# Editing a minibinder against a Staphylococcaceae stress protein

Target, a stress protein from Staphylococcaceae: MKIKLLSATILSTTLLLTACGGNEGKNDAQTEQKQKEVTIDTLIKSFDDKGLSVKDVKKMSHEDFGPAPMKSKEAKQFVVEKDMNARLFYYDNENDLKEMKKYYDQLGKESAMLFSHTYAKGKFLIQANGSIDEKVFKKYTDVMDKEIK

Starting design, a 65-residue minibinder: QSLREMIEALIKEVLPGVSEEEAEKILEAFEEKFKGKDNLDKETILFGVHPVLEKIREAIEAAQQ

Structure prediction before any mutation:
Amino acid sequence: MKIKLLSATILSTTLLLTACGGNEGKNDAQTEQKQKEVTIDTLIKSFDDKGLSVKDVKKMSHEDFGPAPMKSKEAKQFVVEKDMNARLFYYDNENDLKEMKKYYDQLGKESAMLFSHTYAKGKFLIQANGSIDEKVFKKYTDVMDKEIK
Amino acid sequence: QSLREMIEALIKEVLPGVSEEEAEKILEAFEEKFKGKDNLDKETILFGVHPVLEKIREAIEAAQQ
């Protein structure tokens, strides 16, 4: 009985430590920051919250683009459908975004194999495999329209 | 489709005038370039392949007078 009371006291101390640096405090702070900040990660979470596929999220590096230009500050790839990926880019300035959107759109005009869906909002560009249905792609861009001011 | 088949199709599209033998040499060069990069996304690789093929086409056109 008394040993169990000491265990309960230890648990209470652990709970206070958890409350001070734990889930409740962190959740409130993270919730507040998420409401004010739009990032690639918050957009991907918003896609997931709407029931859209965002499997196998990967951060992309400059090396992943090979000889193709990469002007974005950040890029992440995720799976929309089997063997059909999307890439979400963030740019430091809108001129780089416009250049890269033109690059992808021009490639699609030159080769059907290189066609991709593109959409720009603010400093974000989404570029998705061209075989993804336009109605499916629109669900992602609708989320972007809601989340990006 | 395999990455090799996709690159081969792109070579035929961008460089229709090259022989099958020359196309195979170009394909082998890309396969060597991407050797050991198995975790790269196929679409991202193809976007990188196209600018190289455009440069090859420009060189061929320049050599034709």

The site on the target includes a hydrophobic patch (Y104, L107, M113, L114), polar strand residues (N85, R87, Q127, N129), and a stretch from the acidic E63 and D64 to P67. The starting binder meets it mainly through helix 3, helped by the preceding loop and helix 1.

All structures here are computed, so every effect on binding is a prediction, not a measurement. Each variant is made from the current lead, initially the starting design, and its edits carry forward only if it takes over.

## K to Y at position 33, G to Y at position 48

The binder's K33, in helix 2, has no steady target contact, while G48, in helix 3, grazes target F65, P67 and A68. With two tyrosines, predicted binding comes out weaker than for the current lead. No reliable pose emerges, so contacts cannot explain the loss.

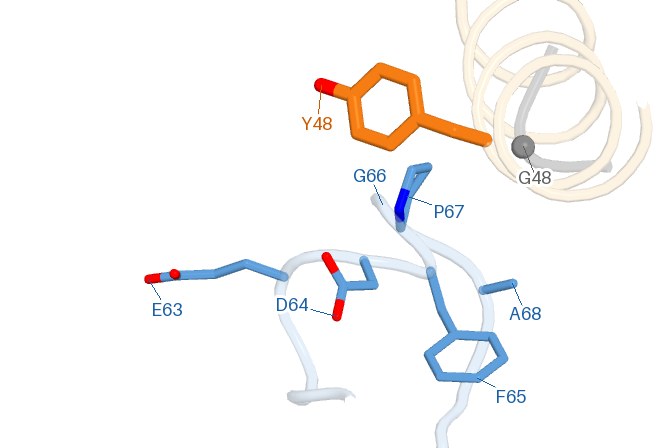
G to Y at position 48, with the old residue gray, the new one orange and target E63 through A68 blue. Throughout, dashed lines are the polar contacts of just the one model drawn; only those that persist from model to model count as bonds in the text.

## N to H at position 39, E to Y at position 43

Binder loop residue N39 brushes target K58. In helix 3, E43 forms a salt bridge with target R87 and a hydrogen bond to N129. The variant's modeled interaction loses much strength against the current lead. Its placement is uncertain, but removing the negative charge beside R87 is a plausible cause.

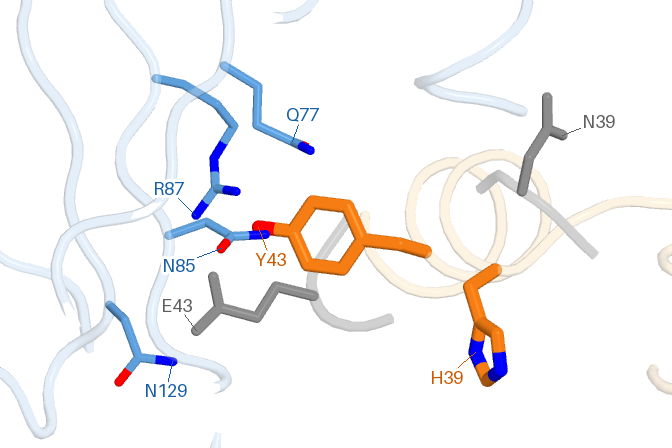
E to Y at position 43 and N to H at position 39, laid onto the earlier pose near target Q77, N85, R87 and N129.

## L to Q at position 10, D to I at position 41

The binder's L10, in helix 1, rests against target M113 and L114. Its loop residue D41 hydrogen-bonds to target N85 and pairs with R87. The prediction for glutamine and isoleucine: a far worse binder, with no dependable pose. Either mismatch could be responsible, since a polar amide replaces a hydrophobic contact and a hydrocarbon replaces a charged one.

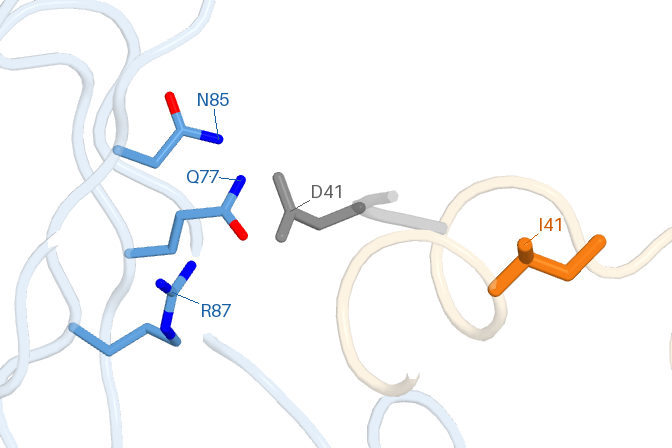
D to I at position 41, laid onto the earlier pose near target Q77, N85 and R87.

## E to I at position 43, G to L at position 48

Binder E43 engages target R87 and N129, and binder G48 lies lightly against target F65, P67 and A68. With both made aliphatic, computed binding comes out far weaker than for the current lead. The new contacts are unresolved, though isoleucine can supply neither of the glutamate's polar bonds.

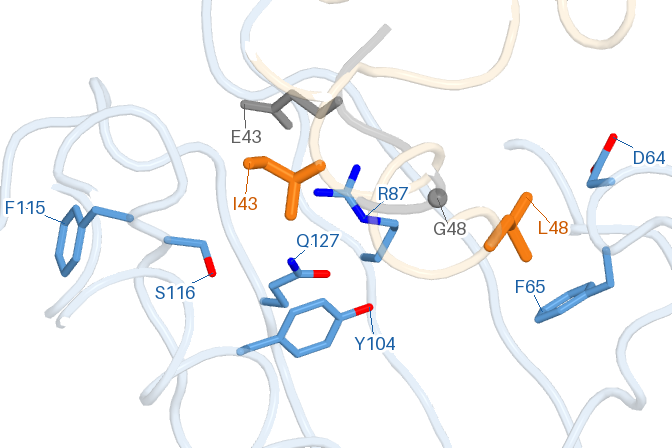
E to I at position 43 and G to L at position 48, near target D64, F65, R87 and Q127.

## L to E at position 46, G to Y at position 48

On binder helix 3, L46 packs against target M113, while G48 only skims the target loop around P67. This variant's predicted interaction loses a great deal of strength, and its pose is unsettled. A carboxylate beside methionine would probably shed water without gaining a charged partner.

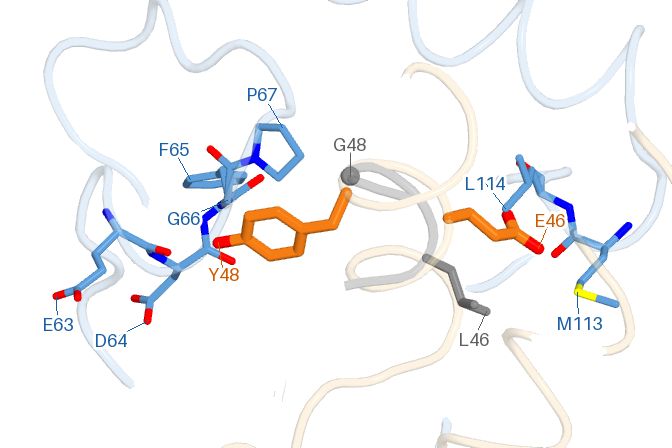
L to E at position 46 and G to Y at position 48, laid onto the earlier pose near target F65, P67, M113 and L114.

## E to H at position 43, T to W at position 44

Binder E43 pairs with target R87, and its neighbor T44 sits against target F65. Histidine and tryptophan here: a much worse predicted binder. No trustworthy pose is found. The lost charge, crowding by the large indole, or both may be to blame.

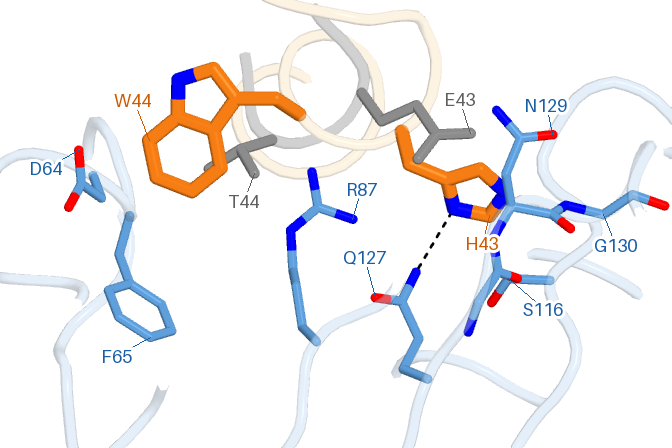
E to H at position 43 and T to W at position 44, near target D64, F65, R87 and N129.

## M to F at position 6, V to R at position 52

Both binder residues are peripheral: M6 in helix 1 just reaches target M113, and V52 in helix 3 just reaches target P67. With these edits, modeled binding comes out weaker than for the current lead. The variant cannot be placed reliably, and such faint original contacts leave the cause open.

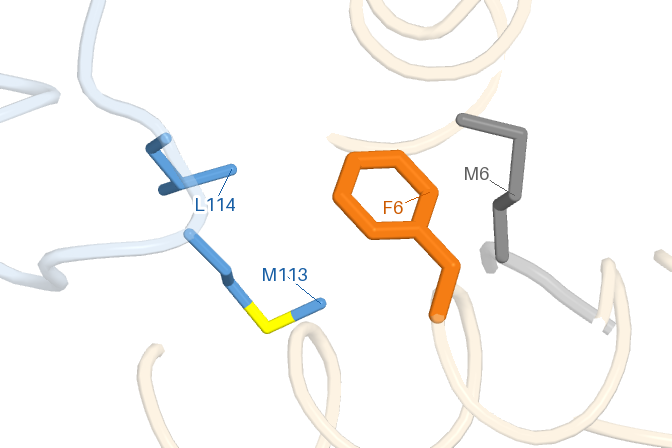
M to F at position 6, beside target M113 and L114.

## N to H at position 39, G to Y at position 48

Binder N39 has only a glancing contact with target K58, as binder G48 does with target F65, P67 and A68. The variant's predicted interaction gains strength over the current lead, and both edits carry forward.

Binder Y48 now lies on target F65 and G66, while H39 brushes target K58, D64 and Q77. The pose shifts, bringing binder P51 against target P67 and A68. Binder E43 moves its hydrogen bond from target N129 to Q127, and binder F47 loses a backbone hydrogen bond to target Y103.

Added packing along the target loop may explain the gain, although neither edit is isolated. Both also occur in losing variants, which casts suspicion on their partners there, at positions 33, 43 and 46.

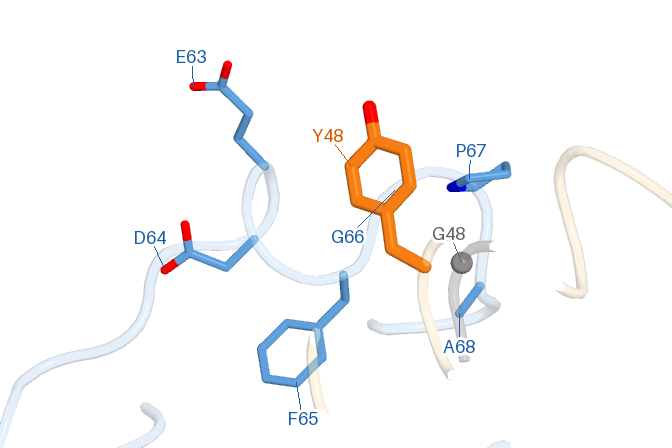
G to Y at position 48, alongside target E63 through A68.

## K to A at position 37, K to R at position 55

Binder loop residue K37 makes no steady target contact, and K55 in helix 3 leans on target P67. The computed result for this pair: a far worse binder. There is no reliable pose, and the old contacts do not account for so large a drop.

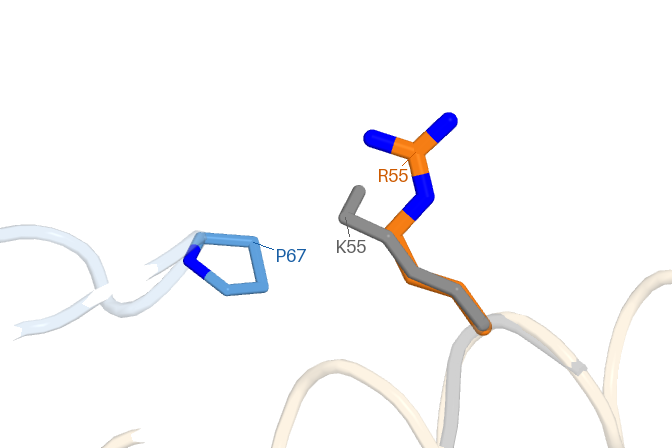
K to R at position 55, laid onto the earlier pose beside target P67.

## E to R at position 43, L to Y at position 46

Binder E43 bonds to target R87 and Q127 and touches N129, while binder L46 meets target M113. With arginine and tyrosine, predicted binding comes out far weaker than for the current lead. The geometry is uncertain, but reversing the charge likely turns attraction to R87 into repulsion.

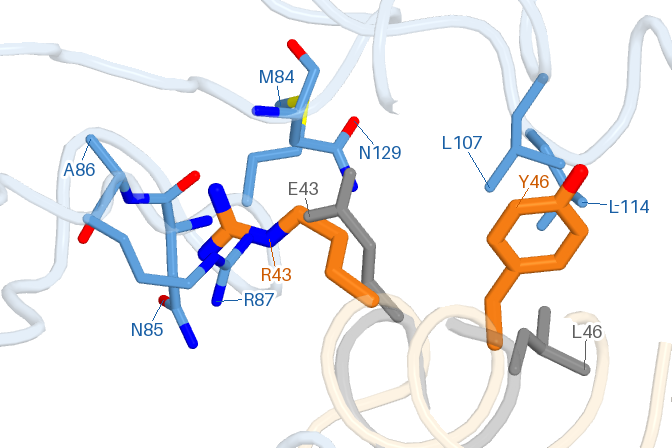
E to R at position 43 and L to Y at position 46, laid onto the earlier pose near target N85, R87, L107 and L114.

## L to K at position 10, E to S at position 43

Binder L10 covers target M113, and binder E43 holds target R87 and Q127. The variant's modeled interaction is much weaker than the current lead's, with no settled pose. Lysine probably suits the hydrophobic patch poorly, and the short, neutral serine cannot replace a salt bridge.

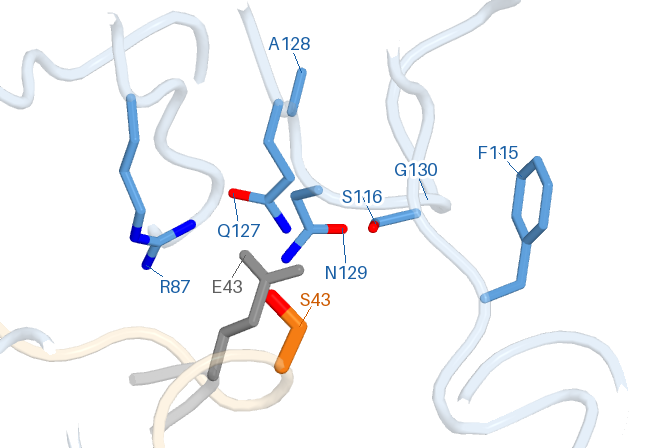
E to S at position 43, near target R87, S116, Q127 and N129.

## H to R at position 39, F to D at position 47

Binder H39 lightly contacts target K58, D64 and Q77. In helix 3, F47 nestles among target Y104, L107 and L114. Arginine with aspartate: a far worse binder by prediction. No dependable pose results, but trading an aromatic ring for a charge in the hydrophobic patch seems the likelier cause.

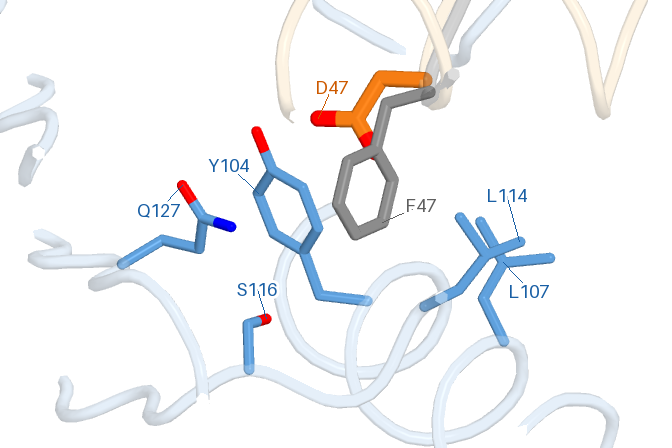
F to D at position 47, laid onto the earlier pose among target Y104, L107 and L114.

## D to S at position 41, E to G at position 43

Both binder acids form salt bridges with target R87, and they hydrogen-bond to target N85 and Q127 respectively. With both removed, computed binding comes out far weaker than for the current lead. The pose is unresolved. Presumably R87 is left without its partners, and glycine may also loosen helix 3.

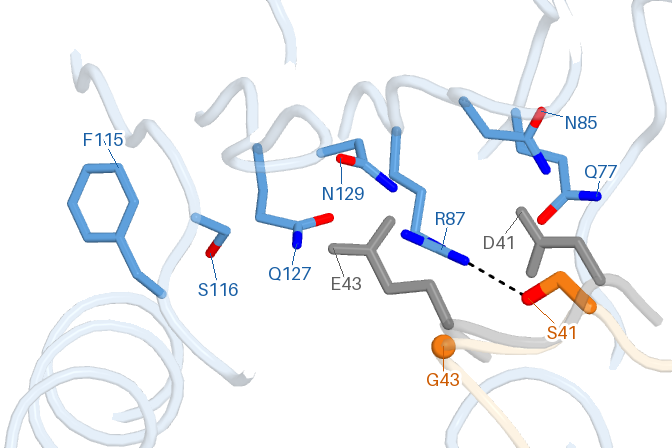
D to S at position 41 and E to G at position 43, near target N85, R87, Q127 and N129.

## K to F at position 37, F to D at position 47

Binder K37 has no regular partner on the target, whereas F47 sits against target Y104, L107 and L114. The variant's predicted interaction loses much of its strength and has no clear pose. Aspartate at position 47 now fares badly with two different companions, which suggests that the ring matters.

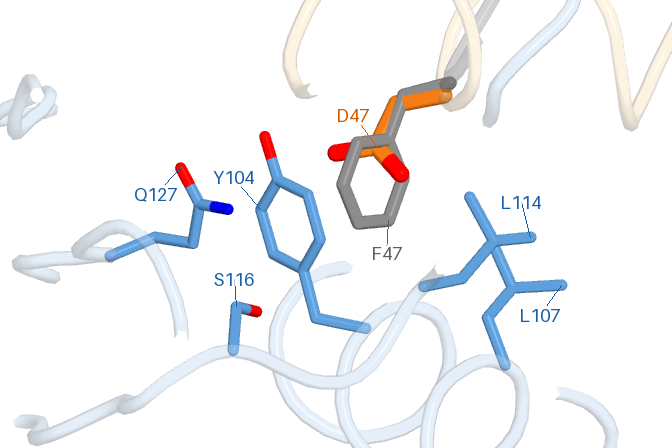
F to D at position 47, overlaid on the earlier pose with target Y104, L107, L114 and Q127.

## I to L at position 26, F to Y at position 30

Both residues belong to binder helix 2, and neither steadily touches the target. The prediction for these conservative edits: a far better binder, which becomes the current lead.

The new residues also lack steady target contacts, but the pose shifts. Binder A9 gains packing against target M113 as binder M6 and L46 lose theirs. Binder H39 gains a hydrogen bond to target E63, and binder L40 moves from target D64 to E63. The effect is probably indirect, perhaps through changed packing between the binder's helices, and cannot be assigned to either edit alone.

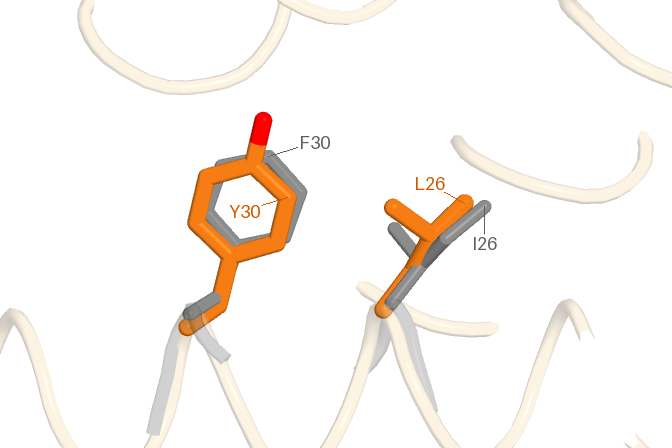
I to L at position 26 and F to Y at position 30, with the unedited binder laid onto the variant's pose and no target residue close enough to draw.

## H to F at position 50, V to D at position 52

On binder helix 3, H50 lies against target E110 and L114, while V52 has no steady target contact at this stage. With these edits, predicted binding comes out stronger than for the current lead, and both are kept.

Binder F50 retains those contacts and adds target L107, and binder H39 gains a backbone hydrogen bond to target K58. Binder D52 finds no steady partner. Fuller coverage of the hydrophobic patch by a nonpolar ring is a reasonable explanation, though D52 may contribute indirectly.

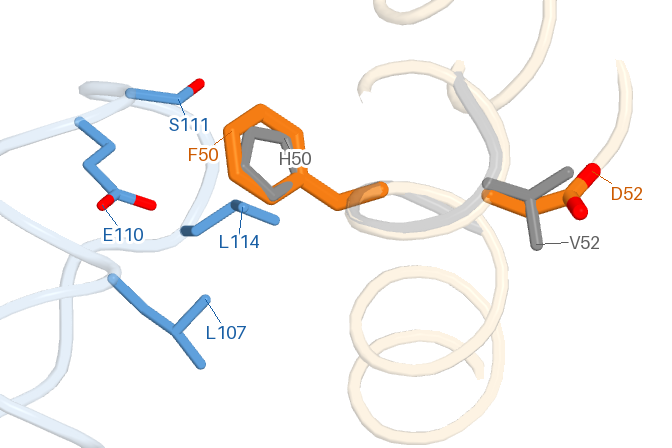
H to F at position 50 and V to D at position 52, with target L107, E110, S111 and L114.

## L to Y at position 40, E to R at position 43

Binder loop residue L40 rests on target E63, and binder E43 bonds to target R87 and Q127. The variant's computed interaction loses a great deal of strength against the current lead. The binder adopts a different pose, in which neither new residue steadily contacts the target. Repulsion from R87 is again a likely contributor.

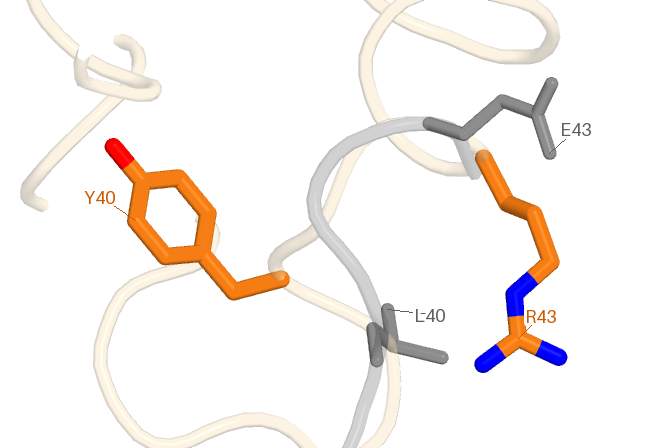
L to Y at position 40 and E to R at position 43, with the unedited binder laid onto the variant's pose and no target residue close enough to draw.

## F to L at position 47, Y to A at position 48

Binder F47 contacts target Y104, L107 and L114. Binder Y48 lies over target G66 and P67 and hydrogen-bonds to the backbone of E63. Smaller side chains at both: a much worse predicted binder.

Binder L47 keeps the two target leucines and picks up P67 but loses Y104, while binder A48 scarcely reaches P67. Binder T44 gains a hydrogen bond to the backbone of target D64, but binder H39 and L46 lose their links to target K58 and L114 respectively. The smaller residues probably leave too much surface uncovered.

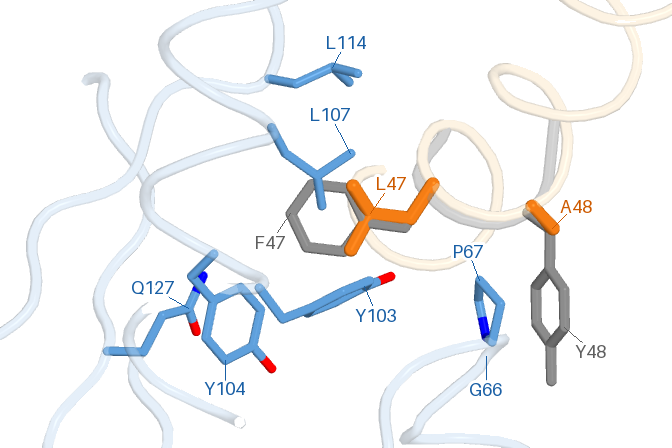
F to L at position 47 and Y to A at position 48, near target G66, P67, Y104, L107 and L114.

## L to F at position 10, L to F at position 40

The binder's L10 and L40 sit against target M113 and E63 respectively. With two phenylalanines, modeled binding comes out far weaker than for the current lead.

Each ring touches more, with F10 adding target L114 and F40 adding target D64. However, binder A9 and L46 lose their packing against target M113 and L114, and binder K42 loses a salt bridge with target D83. The extra bulk may hold neighboring residues away from the target.

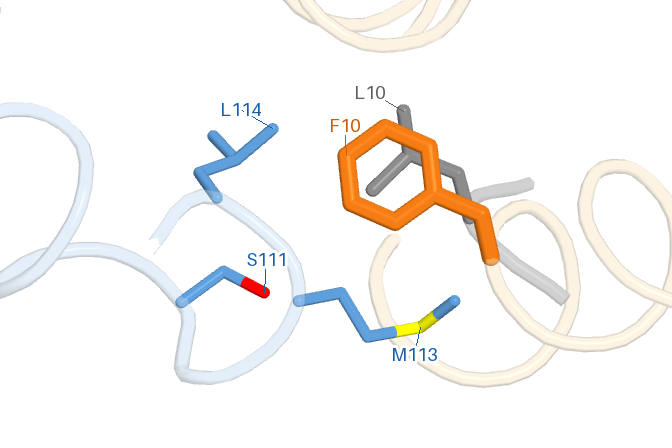
L to F at position 10, beside target S111, M113 and L114.

## The final design

Best design overall: QSLREMIEALIKEVLPGVSEEEAEKLLEAYEEKFKGKDHLDKETILFYVFPDLEKIREAIEAAQQ

It carries I to L at position 26, F to Y at position 30, N to H at position 39, G to Y at position 48, H to F at position 50 and V to D at position 52. Its interface is modeled with confidence, and its predicted binding is far stronger than the starting design's.

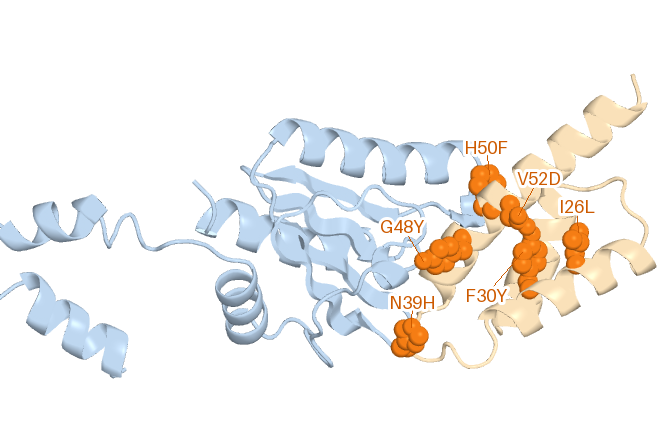
The whole final complex, with the target pale blue, the binder pale orange and side chains that differ from the start as orange spheres.

## What this target wants from a binder

Because the edits come in pairs, preferences at single positions are inferences. The predictions favor acids at binder positions 41 and 43, where they share target R87 and hydrogen-bond to N85 and Q127. Every variant that replaces either is predicted to bind far more weakly.

Over the target's hydrophobic patch, they favor phenylalanine at binder positions 47 and 50, supported by leucine at 10 and 46. Near target E63, they favor histidine at 39 together with tyrosine at 48, whose ring covers target G66 and P67. Residues behind the interface also appear to matter, as binder L26 and Y30 together give a large predicted gain.

The predictions argue against neutral or positive replacements for the acids facing target R87, charged or polar side chains at binder positions 10, 46 and 47, shrinking 47 and 48 together, and enlarging 10 and 40 together.